The starting design is a 115-residue nanobody that has no well-defined position on its target, an HPt domain-containing protein from a Candidatus Moranbacteria bacterium. All structures and binding effects described here are computed estimates, untested by experiment.

Target sequence: MNKKEKLSEIIRNSTLNDFDKNMWFVFIQSVNDEQIIPLLELLREDTTENLEIITHNLKQKIKLAGNNHLKNAQEIVDEELKIIEEKLSKE

Starting binder sequence: EVQLVESGGGLVQAGESLRLSCAASGSTDDILRMGWYRQPPGKQREGVAAIYYTGRTKYAESVKGRFAISKANAKNTVYLQMNSLRPEDTAVYYCKVHELFDSYWGQGTQVTVSS

The predicted pose of the binder on its target:
């Protein structure tokens, strides 16, 4: 199982709400396996608690990126989230 | 891209205290978690204590009540206060820093507790 599939399974099986899970699935598409290895190391130690902390950190970074006028990156994330939300609502 | 410098190790007698320091330099804006691990002679490396960017702390059961992790106001230096040291605490102590997409290890500092 590759690193993205392993992280995706952890997120899918987690207690995160659907919006946060969808944010993660979009975000995973933008990263490579080398970037995921440190996350998997941390999640191995205490999966539920560390995932909540990491998710909180990621959300704050997305908010700061918007405040620093990184509109292209935020627009891409917002568009992908919208597409995923539309897909989920039809199911 | 983050460099870690540990200090404060040494030789002490059982019951005494030591304070370890880990200073992080470089691109430190994205640090999620700083922590201490140790490797006793002939054993696997194990977690000791960690502090998250939120201020939350965690400890291994074997050190609860004796060790305290803290962070300097600048957020670039973490300390491990080790009280009531026992010979079983003898190990190389490593600082580890986790960022979202990277992790870094220090070189290690030896702590030896004689009876």

Residues are numbered sequentially along each chain, not by an antibody scheme. Every mutation is in the binder, and each mutant is made from and compared with the current lead, the best design so far.

Introducing Arg33Leu, Tyr53Leu and Leu100Ser decreases the binder's predicted affinity. The mutations fall in its three binding loops, removing a charge from CDR1, an aromatic ring from CDR2 and a hydrophobic side chain from CDR3. Neither design can be placed reliably on the target, so contacts cannot explain the loss.

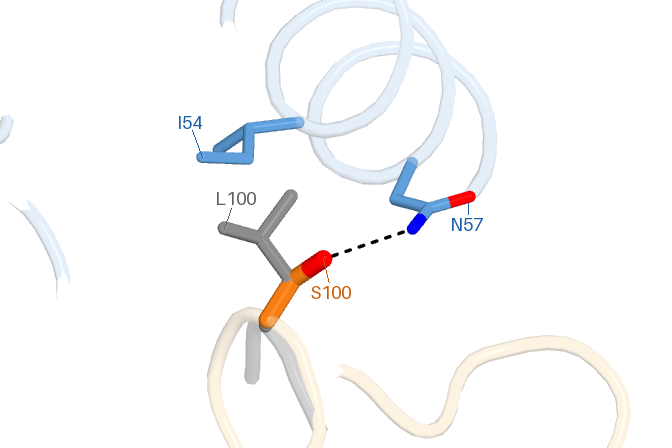
Leu100Ser near target Ile54 and Asn57, with the old binder laid onto the new pose, the old side chain gray, the new one orange and target residues blue. Here and below, any dashes link polar atoms that lie close in one sampled model; only those that persist from model to model count as bonds in the text.

According to the structural model, Tyr53Ser decreases binding. Serine keeps a hydroxyl in CDR2 but gives up the ring, which may be useful packing surface. With the binder's position still uncertain, that is only a guess, and the starting design remains the current lead.

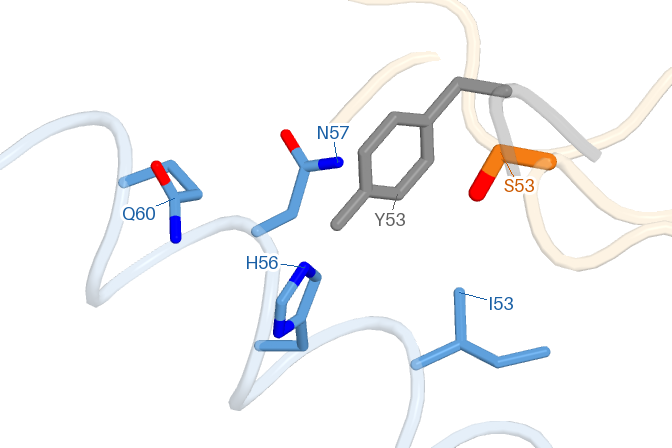
Tyr53Ser beside target Ile53, His56, Asn57 and Gln60.

Predicted binding strength for the Tyr52Trp mutant is higher than for the current lead. The binder now takes a defined position, with its new CDR2 tryptophan lying against target Leu42, Asn50, Ile53 and Ile54. The broad indole ring probably covers this largely hydrophobic, helical patch better than tyrosine can. This mutant becomes the current lead.

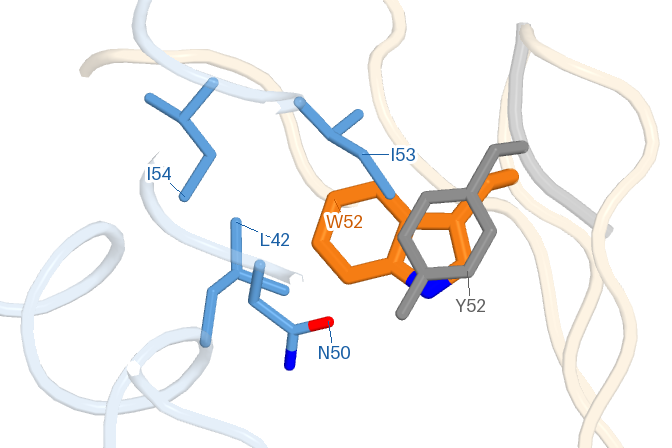
Tyr52Trp with target Leu42, Asn50, Ile53 and Ile54.

The modeled interface after Leu100Phe is plausibly more stable. The CDR3 leucine touches target Leu39 and Leu58, and phenylalanine keeps these while reaching target Phe27, Ile54 and Lys61. This suggests a hydrophobic pocket that leucine only partly fills. The mutation is carried forward alongside Tyr52Trp.

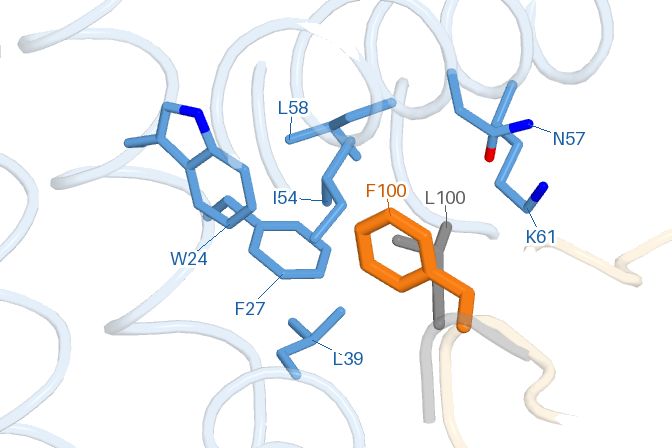
Leu100Phe among target Phe27, Leu39, Ile54, Leu58 and Lys61.

Introducing Leu32Ser sharply decreases predicted affinity. In the current lead, this CDR1 leucine rests on target Leu42 and Asn57, whereas the serine mutant has no reliable placement. Binder Trp52 also touches target Leu42, so a small polar side chain may open a gap in a shared hydrophobic surface. The leucine stays.

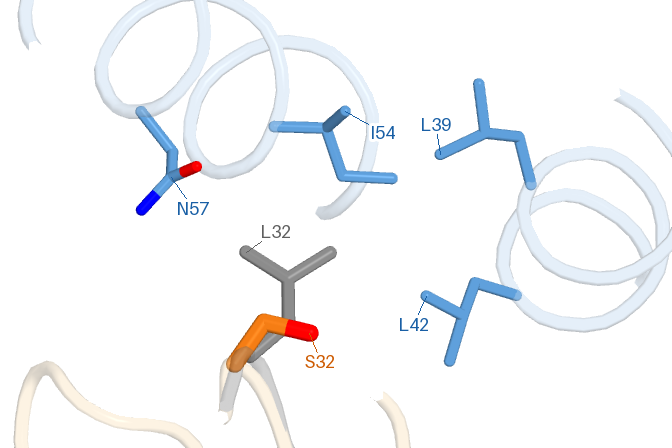
Leu32Ser laid onto the earlier design's pose, near target Leu39, Leu42, Ile54 and Asn57.

According to the model, Thr54His, Phe100Trp and Asp102Trp together decrease binding. In CDR2, histidine settles against target Ile53, which threonine only grazes. Binder Trp100 keeps the phenylalanine's contacts, adds target Trp24 and Asn57, and hydrogen bonds to that asparagine. Further along CDR3, Trp102 hardly meets target Pro38, just like the aspartate it replaces. A salt bridge to target Glu45 also passes from binder Lys58 to Arg33. The richer contacts do not explain the loss, though a large hydrophobic ring left with almost no partner may be costly. The current lead is unchanged.

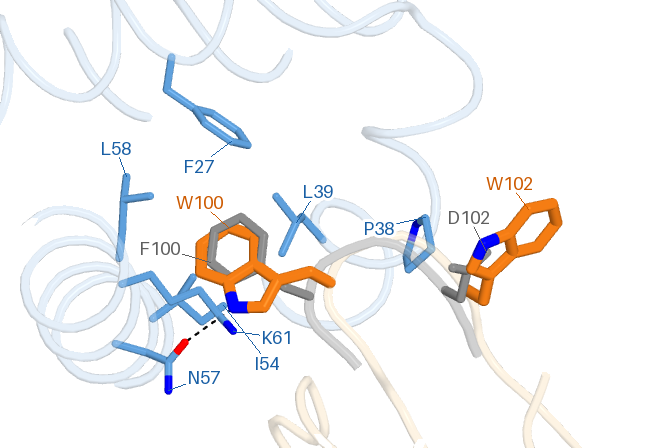
Phe100Trp and Asp102Trp with target Phe27, Pro38, Leu39, Ile54, Asn57, Leu58 and Lys61.

Computed binding strength for the Phe101Asn mutant is far lower than for the current lead. This CDR3 phenylalanine sits against target Phe27, Val31 and Gln35, and with asparagine the binder loses its defined position. A short polar amide presumably cannot replace a ring against aromatic and aliphatic neighbors, and the mutation is dropped.

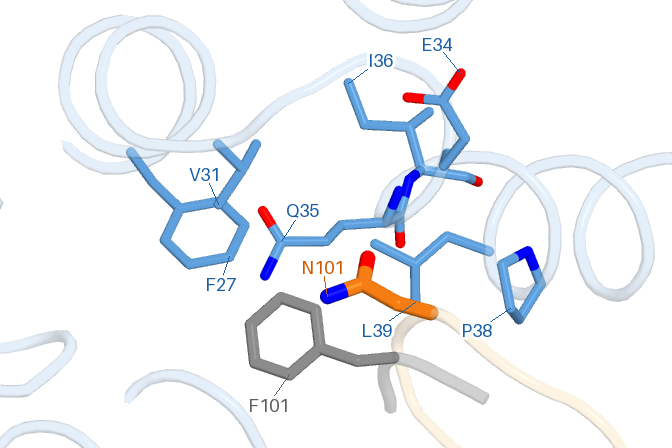
Phe101Asn laid onto the earlier design's pose, near target Phe27, Val31, Gln35 and their neighbors.

The interface after Tyr53Leu is predicted to be much less stable. The tyrosine lies across target Ile53 and Asn57, while the leucine mutant cannot be placed with confidence. Hydrophobicity alone seems insufficient here. Like serine earlier, leucine lacks both the flat ring and the hydroxyl held at its tip, and either could matter. The tyrosine stays.

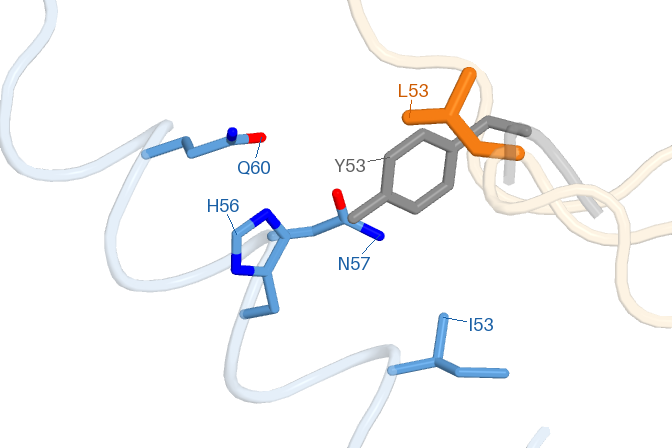
Tyr53Leu beside target Ile53, His56, Asn57 and Gln60.

Introducing Thr54His, Lys96Arg and Phe100Trp increases predicted affinity. Binder His54 again makes fuller contact with target Ile53, and binder Trp100 again extends to target Trp24 and Asn57. Unlike phenylalanine, tryptophan has a ring NH to donate, which suits its hydrogen bond to that asparagine. At the base of CDR3, Arg96 preserves the lysine's salt bridge with target Glu41.

Elsewhere, binder Asp29 gains a backbone hydrogen bond to target Lys61, and binder Lys58 moves its salt bridge from target Glu45 to Glu49, against which binder Arg56 no longer packs. No single mutation can take the credit, and all three enter the current lead.

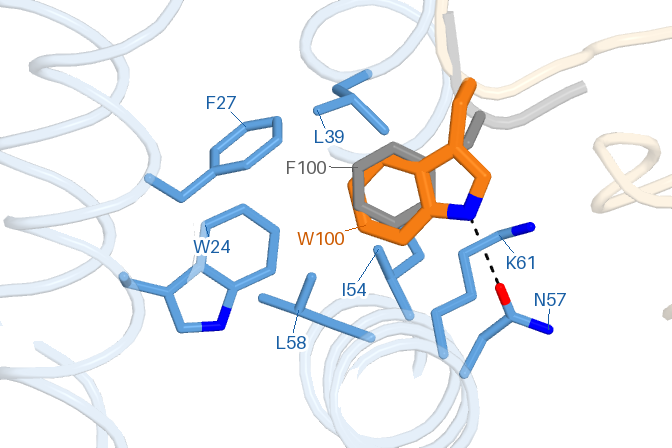
Phe100Trp among target Trp24, Phe27, Leu39, Ile54, Asn57, Leu58 and Lys61.

According to the structural model, Asp102Trp alone decreases binding. Either side chain only brushes target Pro38. Binder Arg33 gains a salt bridge with target Glu45, but binder Leu32 loses its packing against target Leu42, and binder His98 loses its hydrogen bond to target Glu41. The added bulk seems to disturb other contacts while offering little itself, which may also explain the earlier triple mutant that carries it. The aspartate is kept.

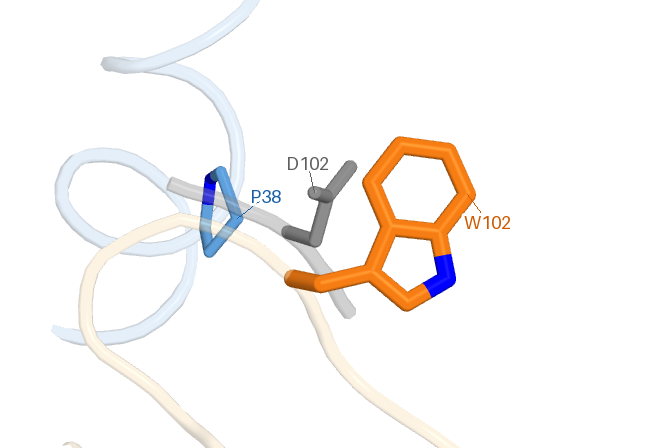
Asp102Trp near target Pro38.

Predicted binding strength for the Ser103Ala mutant is about level with the current lead. Both small side chains sit at the fringe of the CDR3 interface, just reaching target Pro38 and Glu41, so the hydroxyl appears dispensable. The backbone hydrogen bond from binder Asp29 to target Lys61 disappears at little apparent cost. The mutation is not adopted.

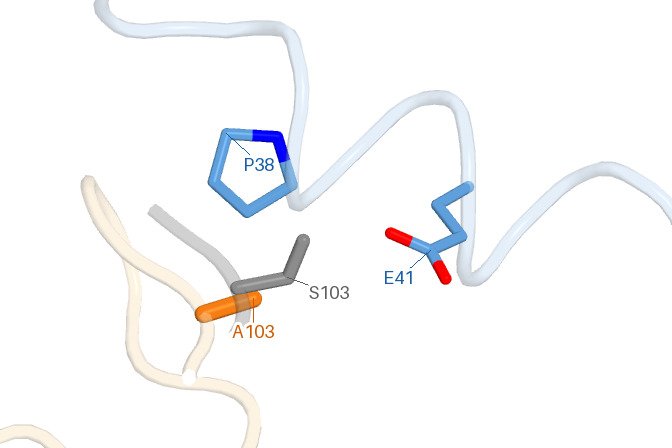
Ser103Ala near target Pro38 and Glu41.

The modeled interface after Trp100Thr is far less stable. The tryptophan's extensive packing and hydrogen bond give way to glancing contacts with target Gln35, Leu39, Ile54, Asn57 and Lys61. The binder shifts, so that its Leu32 leaves target Leu42 and its Tyr53 loses hydrogen bonds to target His56 and the Asn57 backbone. A new hydrogen bond from binder Arg56 to target Asn50 does not make up for this. Threonine is probably too small for the pocket, in line with the earlier gain from enlarging this side chain. The tryptophan stays.

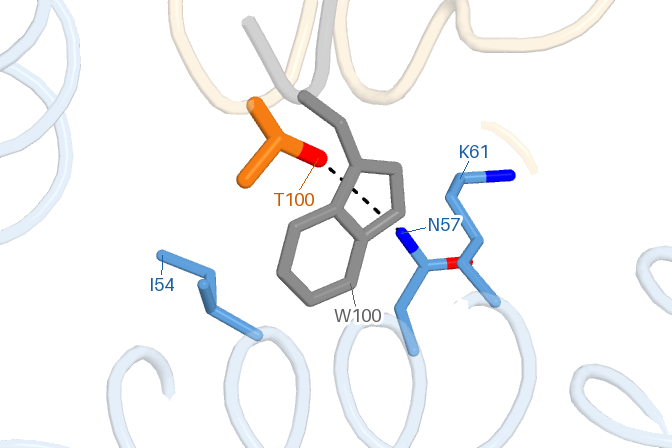
Trp100Thr near target Ile54, Asn57 and Lys61, with the old binder laid onto the new pose.

Introducing Tyr53Phe, His54Tyr and Ser103Gln greatly decreases predicted affinity and leaves the binder's position uncertain. In the current lead, binder Tyr53 hydrogen bonds to target His56 and to the backbone of target Ile53 and Asn57. Phenylalanine removes its hydroxyl, while the other mutations add bulk against target Ile53 and beside target Pro38 and Glu41. Lost bonds or crowding could be responsible, and none of the three is kept.

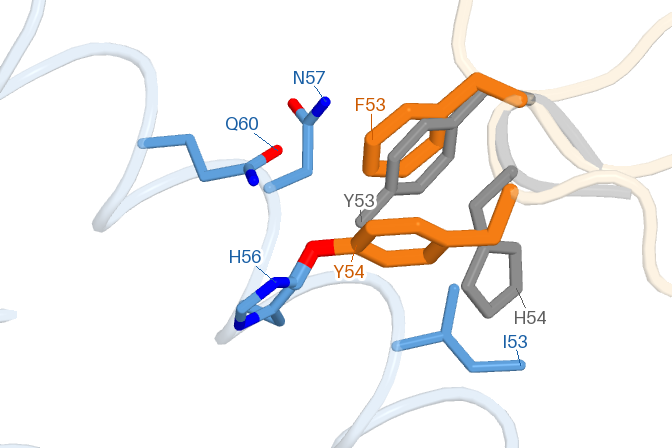
Tyr53Phe and His54Tyr beside target Ile53, His56, Asn57 and Gln60.

According to the model, Trp52Phe, Tyr53Val and Ser103Thr together decrease binding severely. Of the tryptophan's partners, binder Phe52 retains only target Ile53. Binder Val53 loses the tyrosine's hydrogen bonds and scarcely reaches target Asn57, and binder Asp29 loses its backbone bond to target Lys61. In return, binder Thr103 and Arg56 pack against target Pro38 and Glu49 respectively, and binder Arg33 pairs with target Glu45. Shrinking two adjacent CDR2 aromatics probably outweighs these gains, although the effects cannot be separated. The current lead stands.

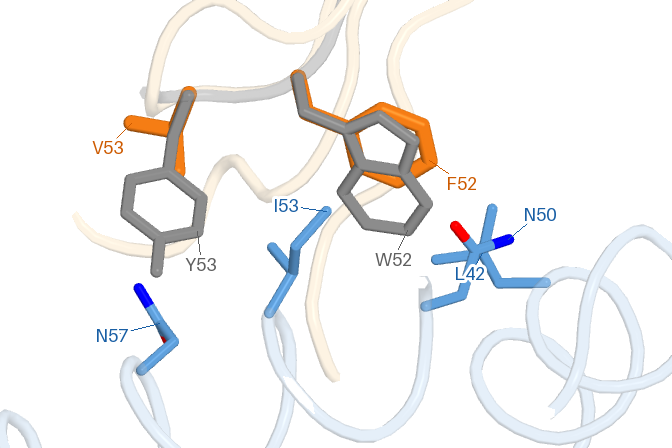
Trp52Phe and Tyr53Val near target Leu42, Asn50, Ile53 and Asn57, with the old binder laid onto the new pose.

Computed binding strength for Phe101Asn, now made next to binder Trp100, is far lower than for the current lead. Removing the ring that meets target Phe27, Val31 and Gln35 again leaves no dependable binding position. The larger neighbor apparently cannot stand in for it, and the phenylalanine is retained.

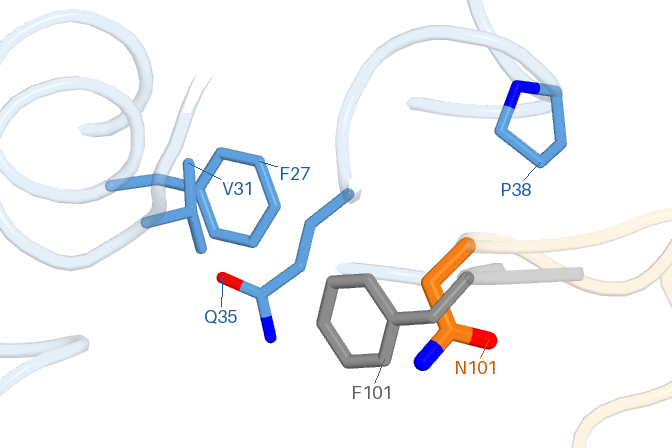
Phe101Asn laid onto the earlier design's pose, near target Phe27, Val31, Gln35 and Pro38.

The interface after Ser103Asp is predicted to be much less stable. Serine only skims target Pro38 and Glu41, yet with aspartate the binder has no settled placement. Since alanine is tolerated, the likely cause is a new negative charge repelling target Glu41, the partner of binder Arg96 and His98. Even a peripheral position can do harm, and the serine stays.

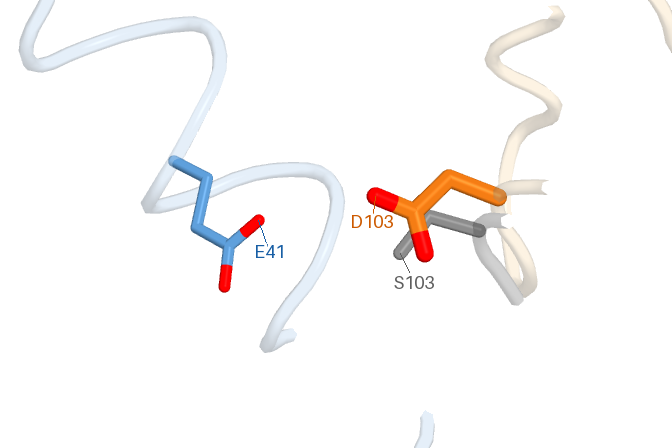
Ser103Asp near target Glu41.

Introducing Tyr53Phe alone leaves predicted affinity about unchanged. The tyrosine's hydrogen bonds vanish, but the ring still lies against target Ile53 and Asn57. Given the losses with serine and leucine, the ring appears to be what matters. The earlier triple mutant containing Tyr53Phe therefore probably suffers from His54Tyr, Ser103Gln or the combination. The current lead keeps its tyrosine.

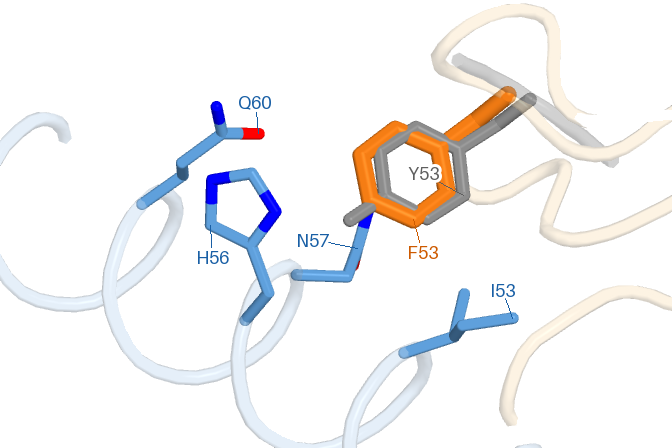
Tyr53Phe beside target Ile53, His56, Asn57 and Gln60.

The best design overall differs from the start by Tyr52Trp, Thr54His, Lys96Arg and Leu100Trp. Its predicted binding is far better than the starting design's, and its interface is modeled with moderate confidence.

Final binder sequence: EVQLVESGGGLVQAGESLRLSCAASGSTDDILRMGWYRQPPGKQREGVAAIWYHGRTKYAESVKGRFAISKANAKNTVYLQMNSLRPEDTAVYYCRVHEWFDSYWGQGTQVTVSS

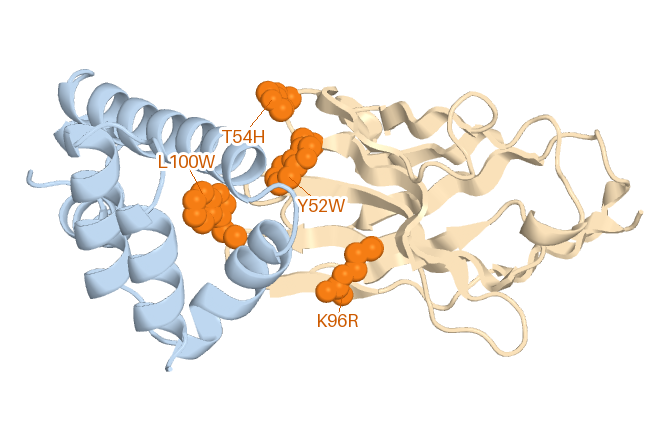
The whole final complex, with the target pale blue, the binder pale orange and the side chains that differ from the start as orange spheres.

Against this target, the predictions favor aromatic side chains spread over a mostly hydrophobic, helical surface. In CDR3, binder position 100 wants a large ring for the pocket around target Phe27, Leu39, Ile54 and Leu58, while binder Phe101 covers target Phe27, Val31 and Gln35. In CDR2, tryptophan is favored at position 52, and either tyrosine or phenylalanine at 53. Binder Leu32 completes the patch over target Leu42.

Around this core, the best model pairs binder Arg96 with target Glu41, binder Arg56 and Lys58 with target Glu49, binder Lys58 also with target Asp46, and binder Asp30 with target Lys61, though the worth of each salt bridge is not isolated. The predictions argue against small polar replacements at binder positions 32, 100 and 101, against losing the ring at 53, and against tryptophan at 102. Binder position 103 is best kept small and uncharged.